# An antibody Fv against an archaeal GIY-YIG nuclease

The target, an archaeal GIY-YIG nuclease family protein or one domain of it: MPKLHESDITGKITCHNVPEVSGVYLITDLNGEVLYVGHSDCLRRRIAYLESGTELHTASRLLINYQSKSEKAFAHWIICENYKARERQLKQKYNPPWNKK

The starting Fv: VH: QVHLVQSGSELKKPGASVKVSCKASGYSITDYPMKWVRQAPGQGLEWMGWIGVEEDSQAYAQGFTGRFVFSLDTSVDTAFLEISSLKTEDTGIYYCATDLFEFGPEPFSVKISESVWGRGTLVTVSS VL: QSVLTQPPSASGTPGQSVNISCSGSSSNIGGQYVYWYQQLPGTAPKLLIYRNDERPSGVPDRFSGSKSDTSASLAISGLRSEDEADYYCATTDYSLDAYLFGGGTKLTVL

Predicted starting complex, target first:
Amino acid sequence: MPKLHESDITGKITCHNVPEVSGVYLITDLNGEVLYVGHSDCLRRRIAYLESGTELHTASRLLINYQSKSEKAFAHWIICENYKARERQLKQKYNPPWNKK
Amino acid sequence: QVHLVQSGSELKKPGASVKVSCKASGYSITDYPMKWVRQAPGQGLEWMGWIGVEEDSQAYAQGFTGRFVFSLDTSVDTAFLEISSLKTEDTGIYYCATDLFEFGPEPFSVKISESVWGRGTLVTVSS
Amino acid sequence: QSVLTQPPSASGTPGQSVNISCSGSSSNIGGQYVYWYQQLPGTAPKLLIYRNDERPSGVPDRFSGSKSDTSASLAISGLRSEDEADYYCATTDYSLDAYLFGGGTKLTVL
């Protein structure tokens, strides 16, 4: 699987500092392999939402299961206006395994 | 105070439609997803699914992917459940619920500060 | 015939402790968060436990949750008559792509 290119991202999540802006996010493993690509009107809310475990969102279920096995996931974000088009582009580029489920 | 106020009981015949409302007060429905739960008479709880404000932010549990439609009207902070082509087995109490999150100190870490449920709407479907 | 199996009933006397079990599988309890709900007669459910063992604000610490392998347990200590209710476990199932409730346990306080 292709690893995340730093030229594709605006920033990465270092803790609770995810911005309250719209854009695209990516979930990677510790080696930078891209597991999931998504979008949100508010990246901070979306990231918190995924970890809450209160909905049937595919990425949320896979993230929780992944971390329950003592594996670490990392989030990265891209601030952009055309986030749906960027999301499609990045799904094609990285072919993330969690987007297929 | 956060409250979810649901519309009143409904008595319907098979084949009709019903629209249950769930009005939020004390918060905006754009902030947290709304969940729907059914309870048939004398039975346990069933998750029906959830809806959020973002495009494509909704999912229906298996068994609820046809005649059941969730919607939101953010201008009046109200969630709706519409059930079409009602069947007698649709009889039950329908609850809306939400969990208010706050961020934890870590990425992928949240805690629930408050869990809020409506009182339920009884829908009775009989000939 | 719930995927999550709970005993249909449990009982205890005031002041004692009771445990309510919830049995599932590796695709649900084993890898997903477990929730516990209390439903008093004629009322809406109330969240007691989320994320296996955490309590929302206002839920007393005599309610506690735990899980091991593919089973979860709700413990109620210092049992009171007002604890007489139905109790449901809940979780998601990674393999079924489903949100699950257990069948419920009716707790009687004698």

The site centered on two helical stretches, R44 to E51 and R61 to S68, and the loop between them. It was bordered by residues around C15, S40 and F74. Antibody residues carry H: or L: for the heavy or light chain, while target residues have no prefix. Numbering is sequential along each chain.

Every structure and outcome here came from computational prediction, with nothing measured at the bench. Each variant was built on, and compared with, the best design so far, called the working design.

## The CDR-H3 loop

The first variant was H:F108W + L:T92L. H:F108, in CDR-H3, lay against I47, E51, L63 and A73 to A75, while L:T92, in CDR-L3, only grazed E55, L56 and R61. The pair was predicted to boost binding and became the working design. Tryptophan kept most of that patch and added hydrogen bonds to Q67 and the A73 backbone, and leucine settled against G53, E55 and L56. Both larger side chains seemed to fill available space, so neither could take sole credit.

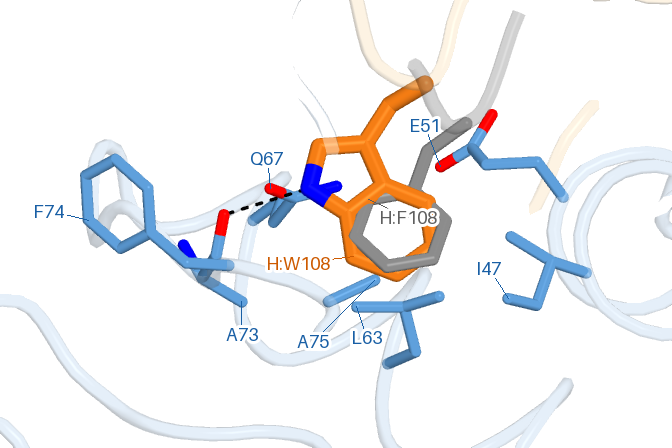
H:F108W beside E51, L63, Q67 and A73 to A75, with the old side chain gray, the new one orange and target residues blue. Only one of the repeated predictions is pictured each time, with dashes for its possible hydrogen bonds; the text counts only contacts that most of the models share.

In H:E102D + H:F103Q, the glutamate had no lasting target contact, and the phenylalanine rested on I13, V18, R44, I47 and A48. This variant ranked higher, and both changes were carried forward. H:D102 formed a salt bridge with R44, while H:Q103 hydrogen-bonded to R44 and the backbone of N17 and V18. An arginine beside available backbone groups probably suited polar partners, though the two contributions were not separated.

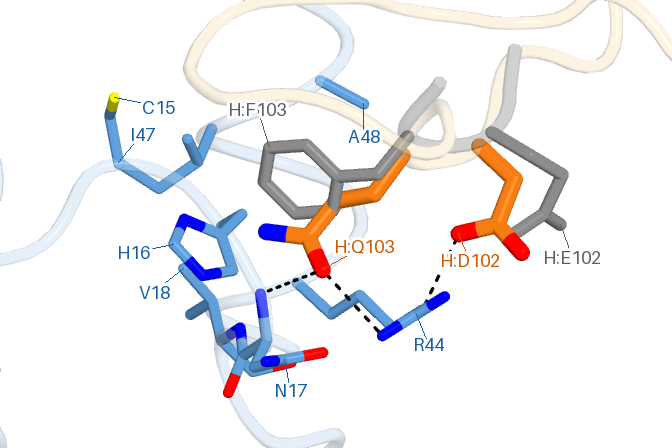
H:E102D + H:F103Q with C15 to V18, R44, I47 and A48.

H:D99L + H:Q103D altered that glutamine along with an aspartate whose backbone hydrogen-bonded to Y49. The result was computed to be strongly unfavorable. The complex could not be modelled reliably, leaving no contacts to interpret. In general, aspartate is shorter than glutamine and lacks its hydrogen-bond donor, but either change could have been responsible.

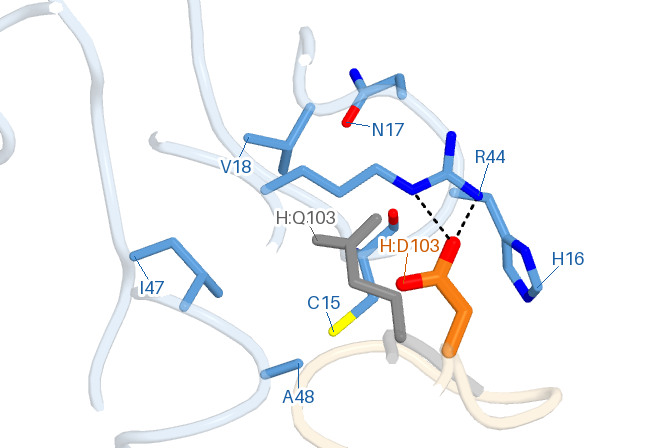
H:Q103D with C15 to V18, R44, I47 and A48.

Next came H:D102E + H:W108L, at the R44 salt bridge and the tryptophan spanning C15, E51, L63, Q67 and A73 to A75. It was expected to be a much weaker binder. Glutamate merely brushed A48 despite keeping the charge. Leucine retained L63 and A73 to A75 but lost the hydrogen bonds, and H:Q103 let go of N17 and V18. Several of the loop's anchors apparently loosened together.

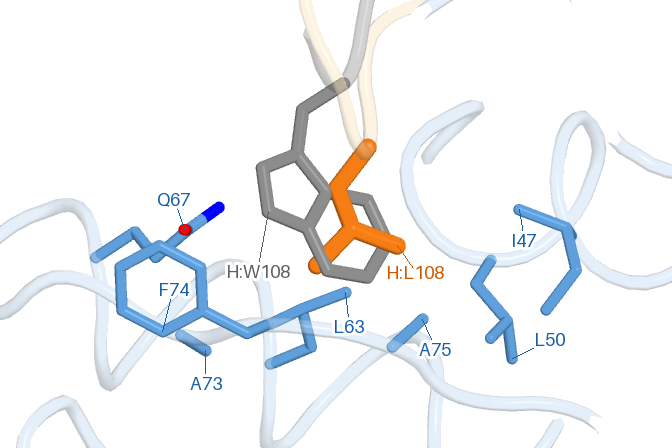
H:W108L among I47, L50, L63, Q67 and A73 to A75.

## CDR-H3 and the neighboring light-chain loops

H:D102L + L:L92W replaced the aspartate paired with R44 and the leucine lying against E55 and L56. The combination was predicted to diminish binding. H:L102 made only a glancing contact with A48, and L:W92 touched E55 and R61 but not L56. A new salt bridge from H:K35 to E55 evidently did not make up for the losses, of which the R44 pairing was a plausible contributor.

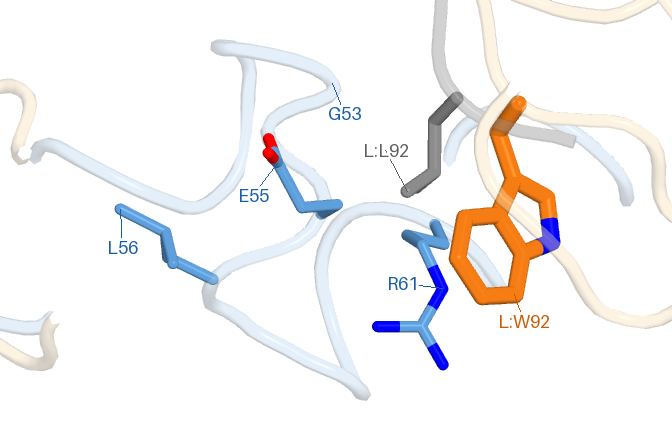
L:L92W near G53, E55, L56 and R61.

L:G31V added a side chain in CDR-L1, where glycine skimmed I64, N65 and S68. It ranked lower. Valine skimmed the same residues, so the contacts did not explain the drop. A branched residue may have constrained a backbone that glycine left free.

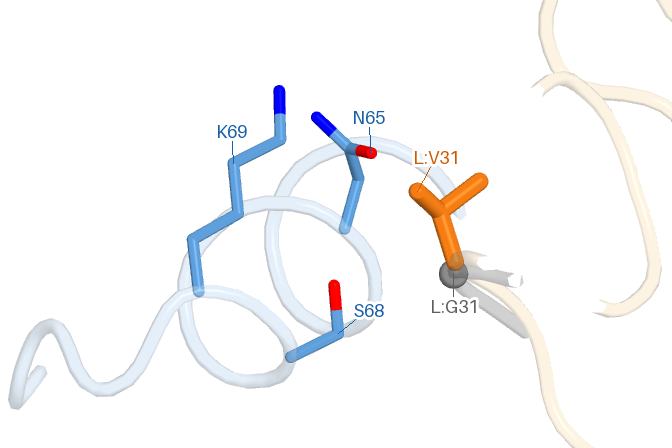
L:G31V near N65, S68 and K69.

H:F101N changed a CDR-H3 ring that lay across Y49, S52 and T54. On its own, it was expected to hurt considerably. Asparagine made only faint contact with R45, A48 and Y49, and more distant contacts also went, including H:W108 with C15 and L:Q32 with R61. The broad ring probably both covered this surface and helped seat the Fv.

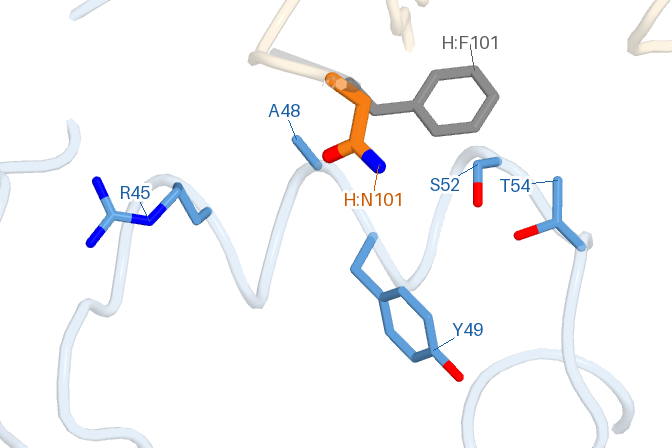
H:F101N with R45, A48, Y49, S52 and T54.

H:D102N + L:A98T involved R44's partner and a CDR-L3 alanine at the fringe of L56. This variant ranked far lower. Threonine remained just as peripheral, while asparagine lost the salt bridge and H:F101 left Y49. Since asparagine has nearly the shape of aspartate, the missing charge was the likelier cause, although the threonine could not be excluded.

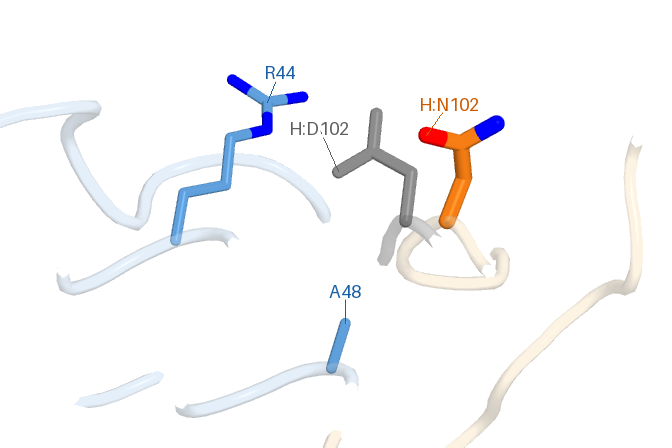
H:D102N beside R44 and A48.

L:Q32L replaced a CDR-L1 glutamine that touched R61 and I64 and hydrogen-bonded to the R61 backbone. Predicted binding was essentially unchanged, and the glutamine stayed. Leucine kept both packing contacts without the hydrogen bond, suggesting that the bond was worth little or that nonpolar contact offset its loss.

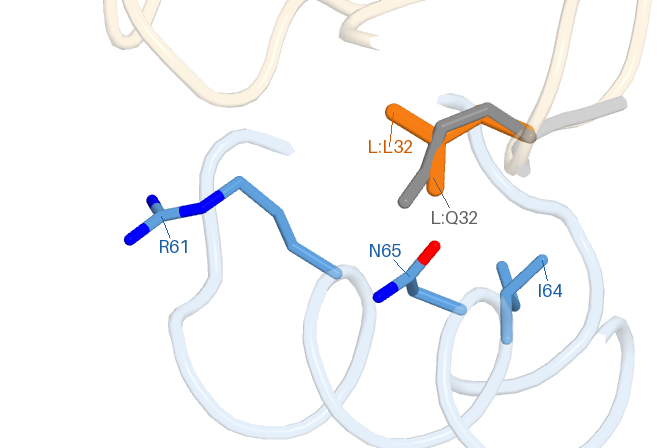
L:Q32L with R61, I64 and N65.

H:D102Y + L:G30Q put larger residues in place of the aspartate at R44 and a CDR-L1 glycine that just reached S68. Together they were computed to be highly unfavorable. Neither gained a firm contact. The salt bridge disappeared, and H:Q103 lost its hydrogen bonds to N17, V18 and R44, hinting that H:D102 helped position its neighbor.

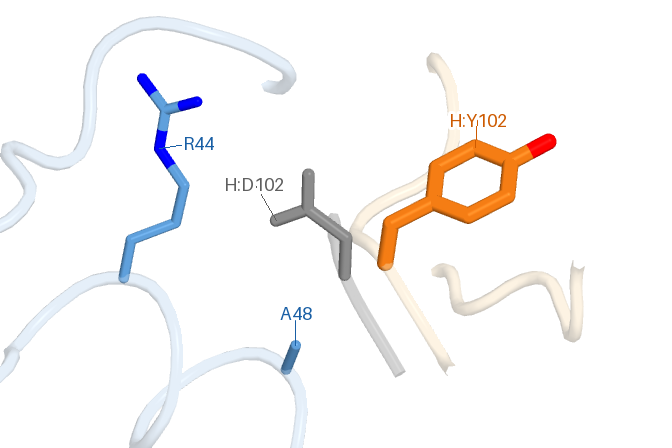
H:D102Y beside R44 and A48.

## Around Y49, R44 and R61

In H:P33L + L:Y94K, the CDR-H1 proline had touched Y49 and E55. The CDR-L3 tyrosine had rested against R61 and N65, with its backbone hydrogen-bonded to R61. The variant was expected to be a far weaker binder. No dependable binding arrangement emerged, so any explanation was speculative: removing proline could have reshaped its loop, and lysine would have brought positive charge close to R61.

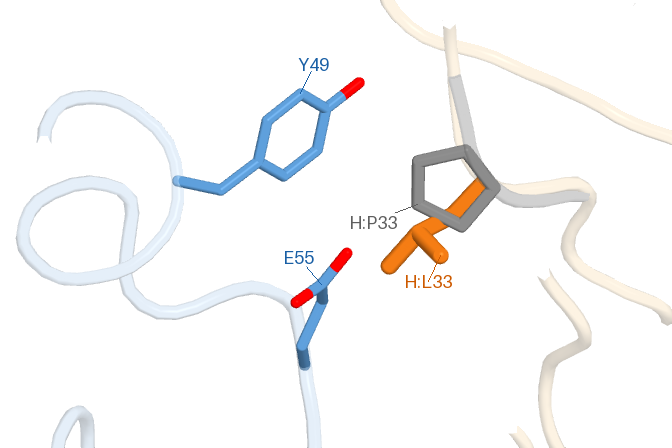
H:P33L near Y49 and E55, with the variant superimposed on the working design's pose.

H:D102Q changed only the aspartate paired with R44. It was predicted to diminish binding sharply. Glutamine found no stable partner, H:D31 and H:Y32 lost their packing against R45, and H:Q103 lost its bond to N17. This isolated the importance of the position. Because glutamate and asparagine had also missed the salt bridge, the site seemed to need both negative charge and aspartate's short reach.

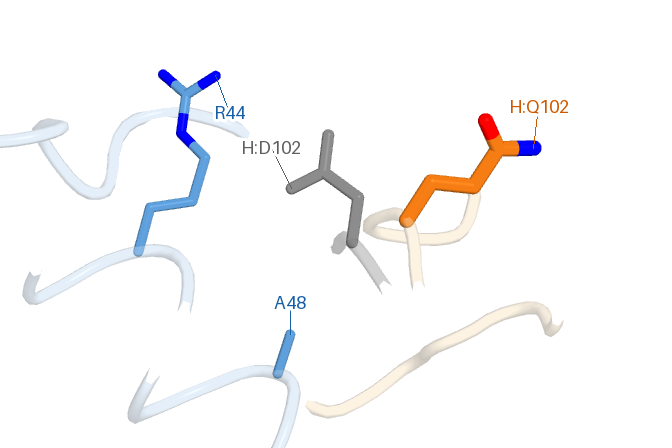
H:D102Q beside R44 and A48.

H:D99Y + L:G30F introduced rings at the aspartate whose backbone bonded to Y49 and the glycine at the edge of S68. The pair ranked much lower. The prediction gave no trustworthy placement of the Fv. Both replacements of H:D99 had now ended this way, consistent with a role in shaping CDR-H3, but each had come with a second change.

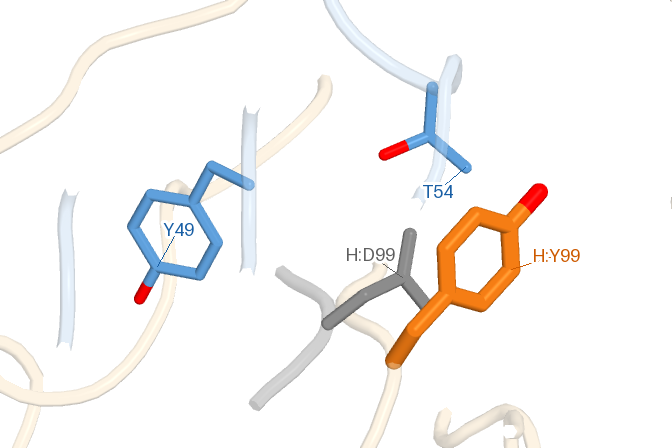
H:D99Y near Y49 and T54.

H:Q103F + L:Y94F restored the original ring where glutamine bonded to N17, V18 and R44, and removed the hydroxyl from the tyrosine against R61 and N65. This was expected to hurt. H:F103 regained its earlier packing but could not make glutamine's side-chain hydrogen bonds. L:F94 kept only R61, and H:W108 lost C15 and Q67. Polar groups appeared useful here, although the cost could not be divided between the changes.

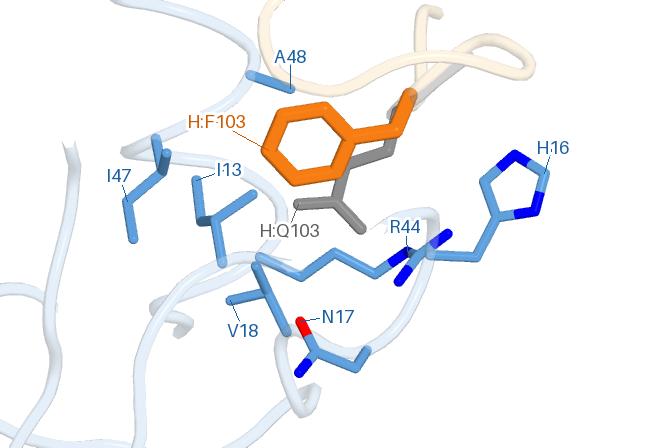
H:Q103F among I13, H16 to V18, R44, I47 and A48.

## The loops flanking CDR-H3

L:D97E lengthened a CDR-L3 acid that formed a salt bridge with R61. The change was computed to be favorable and joined the working design. Glutamate kept the salt bridge and also lay against the arginine, while L:Q32 gave up its packing there. The extra methylene probably allowed a closer fit, in contrast to H:102, where the longer acid had not engaged its arginine.

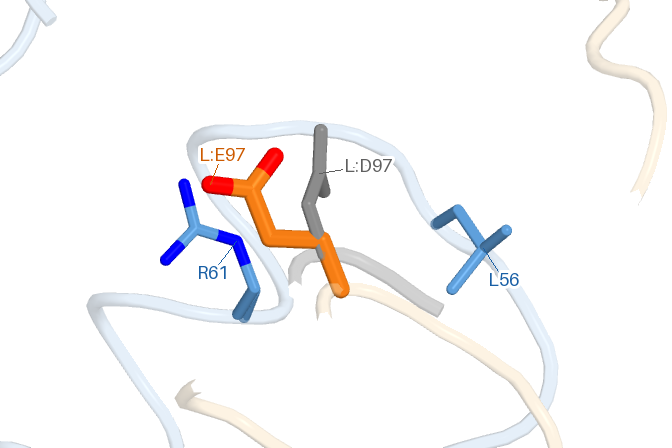
L:D97E with L56 and R61.

H:E54L + L:Y99F came next. The CDR-H2 glutamate had a salt bridge to R46 and hydrogen bonds to S40 and the D41 backbone, despite sitting near D41's negative charge. The CDR-L3 tyrosine lightly touched G53, T54 and L56. The pair was predicted to diminish binding substantially. Leucine kept only packing against D41, and L:F99 met T54, while H:Y32 and H:D99 lost Y49. Losing the glutamate's polar network probably outweighed any relief from repulsion, though this change was not tested alone.

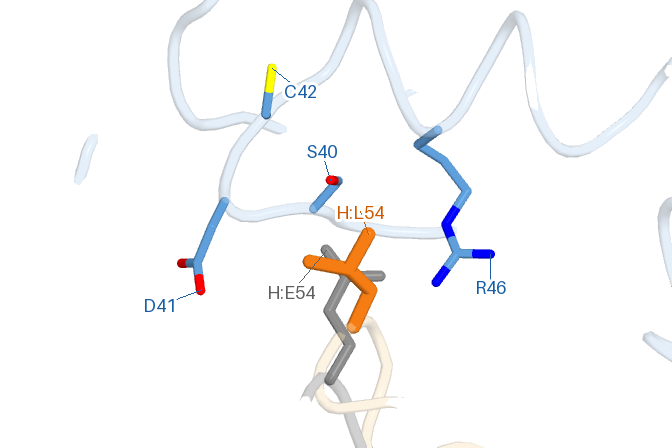
H:E54L with S40, D41, C42 and R46.

H:Y32F removed the hydroxyl from a CDR-H1 tyrosine lying against R45 and Y49. It was expected to be a much weaker binder. Phenylalanine retained R45 but not Y49, H:D99 lost its backbone bond to Y49, and H:F101 slipped off S52 and T54. No target hydrogen bond had been seen for the hydroxyl, so it may have acted indirectly by organizing the neighboring loops.

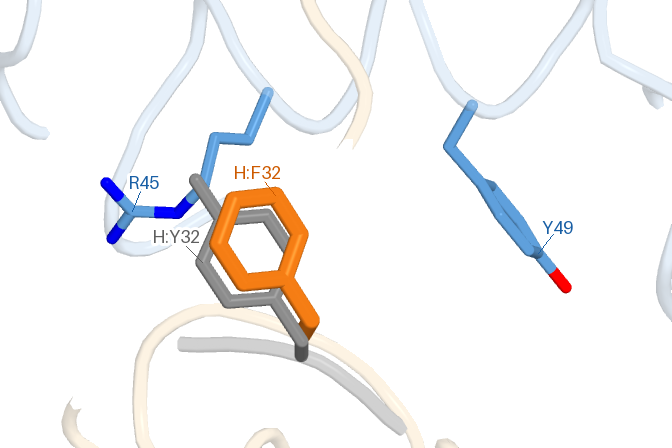
H:Y32F beside R45 and Y49.

## The assembled interface

The best design carried H:E102D + H:F103Q + H:F108W + L:T92L + L:D97E. It ranked far higher than the starting Fv, although its predicted interface was only moderately confident.

Its sequence: VH: QVHLVQSGSELKKPGASVKVSCKASGYSITDYPMKWVRQAPGQGLEWMGWIGVEEDSQAYAQGFTGRFVFSLDTSVDTAFLEISSLKTEDTGIYYCATDLFDQGPEPWSVKISESVWGRGTLVTVSS VL: QSVLTQPPSASGTPGQSVNISCSGSSSNIGGQYVYWYQQLPGTAPKLLIYRNDERPSGVPDRFSGSKSDTSASLAISGLRSEDEADYYCATLDYSLEAYLFGGGTKLTVL

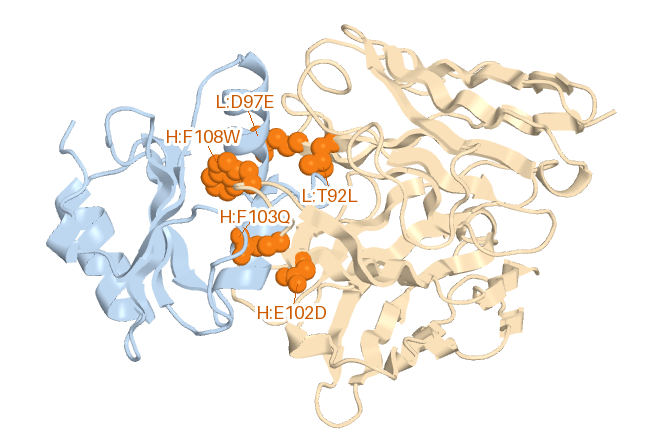
The whole final complex, with the target pale blue, the Fv pale orange and side chains that differ from the start shown as orange spheres.

The predictions favored acids matched in length to the target's arginines: a short aspartate at H:102 for R44 and a longer glutamate at L:97 for R61. H:E54 at R46 and H:D31 at R45 completed that pattern, though the former was changed only in a pair and the latter never.

They also favored aromatic cover around Y49, from phenylalanine at H:101 and tyrosine at H:32. Paired changes supported tryptophan at H:108 for the L63, Q67 and A73 to A75 patch, glutamine at H:103 for R44 and the backbone around V18, and leucine at L:92 against E55 and L56. L:32 accepted either glutamine or leucine.

The clearest things to avoid were replacing H:D102, putting a small polar residue at H:101, removing the H:Y32 hydroxyl and putting valine at L:31. With less certainty, the predictions also favored leaving H:P33, H:D99, L:G30 and L:Y94 as they were.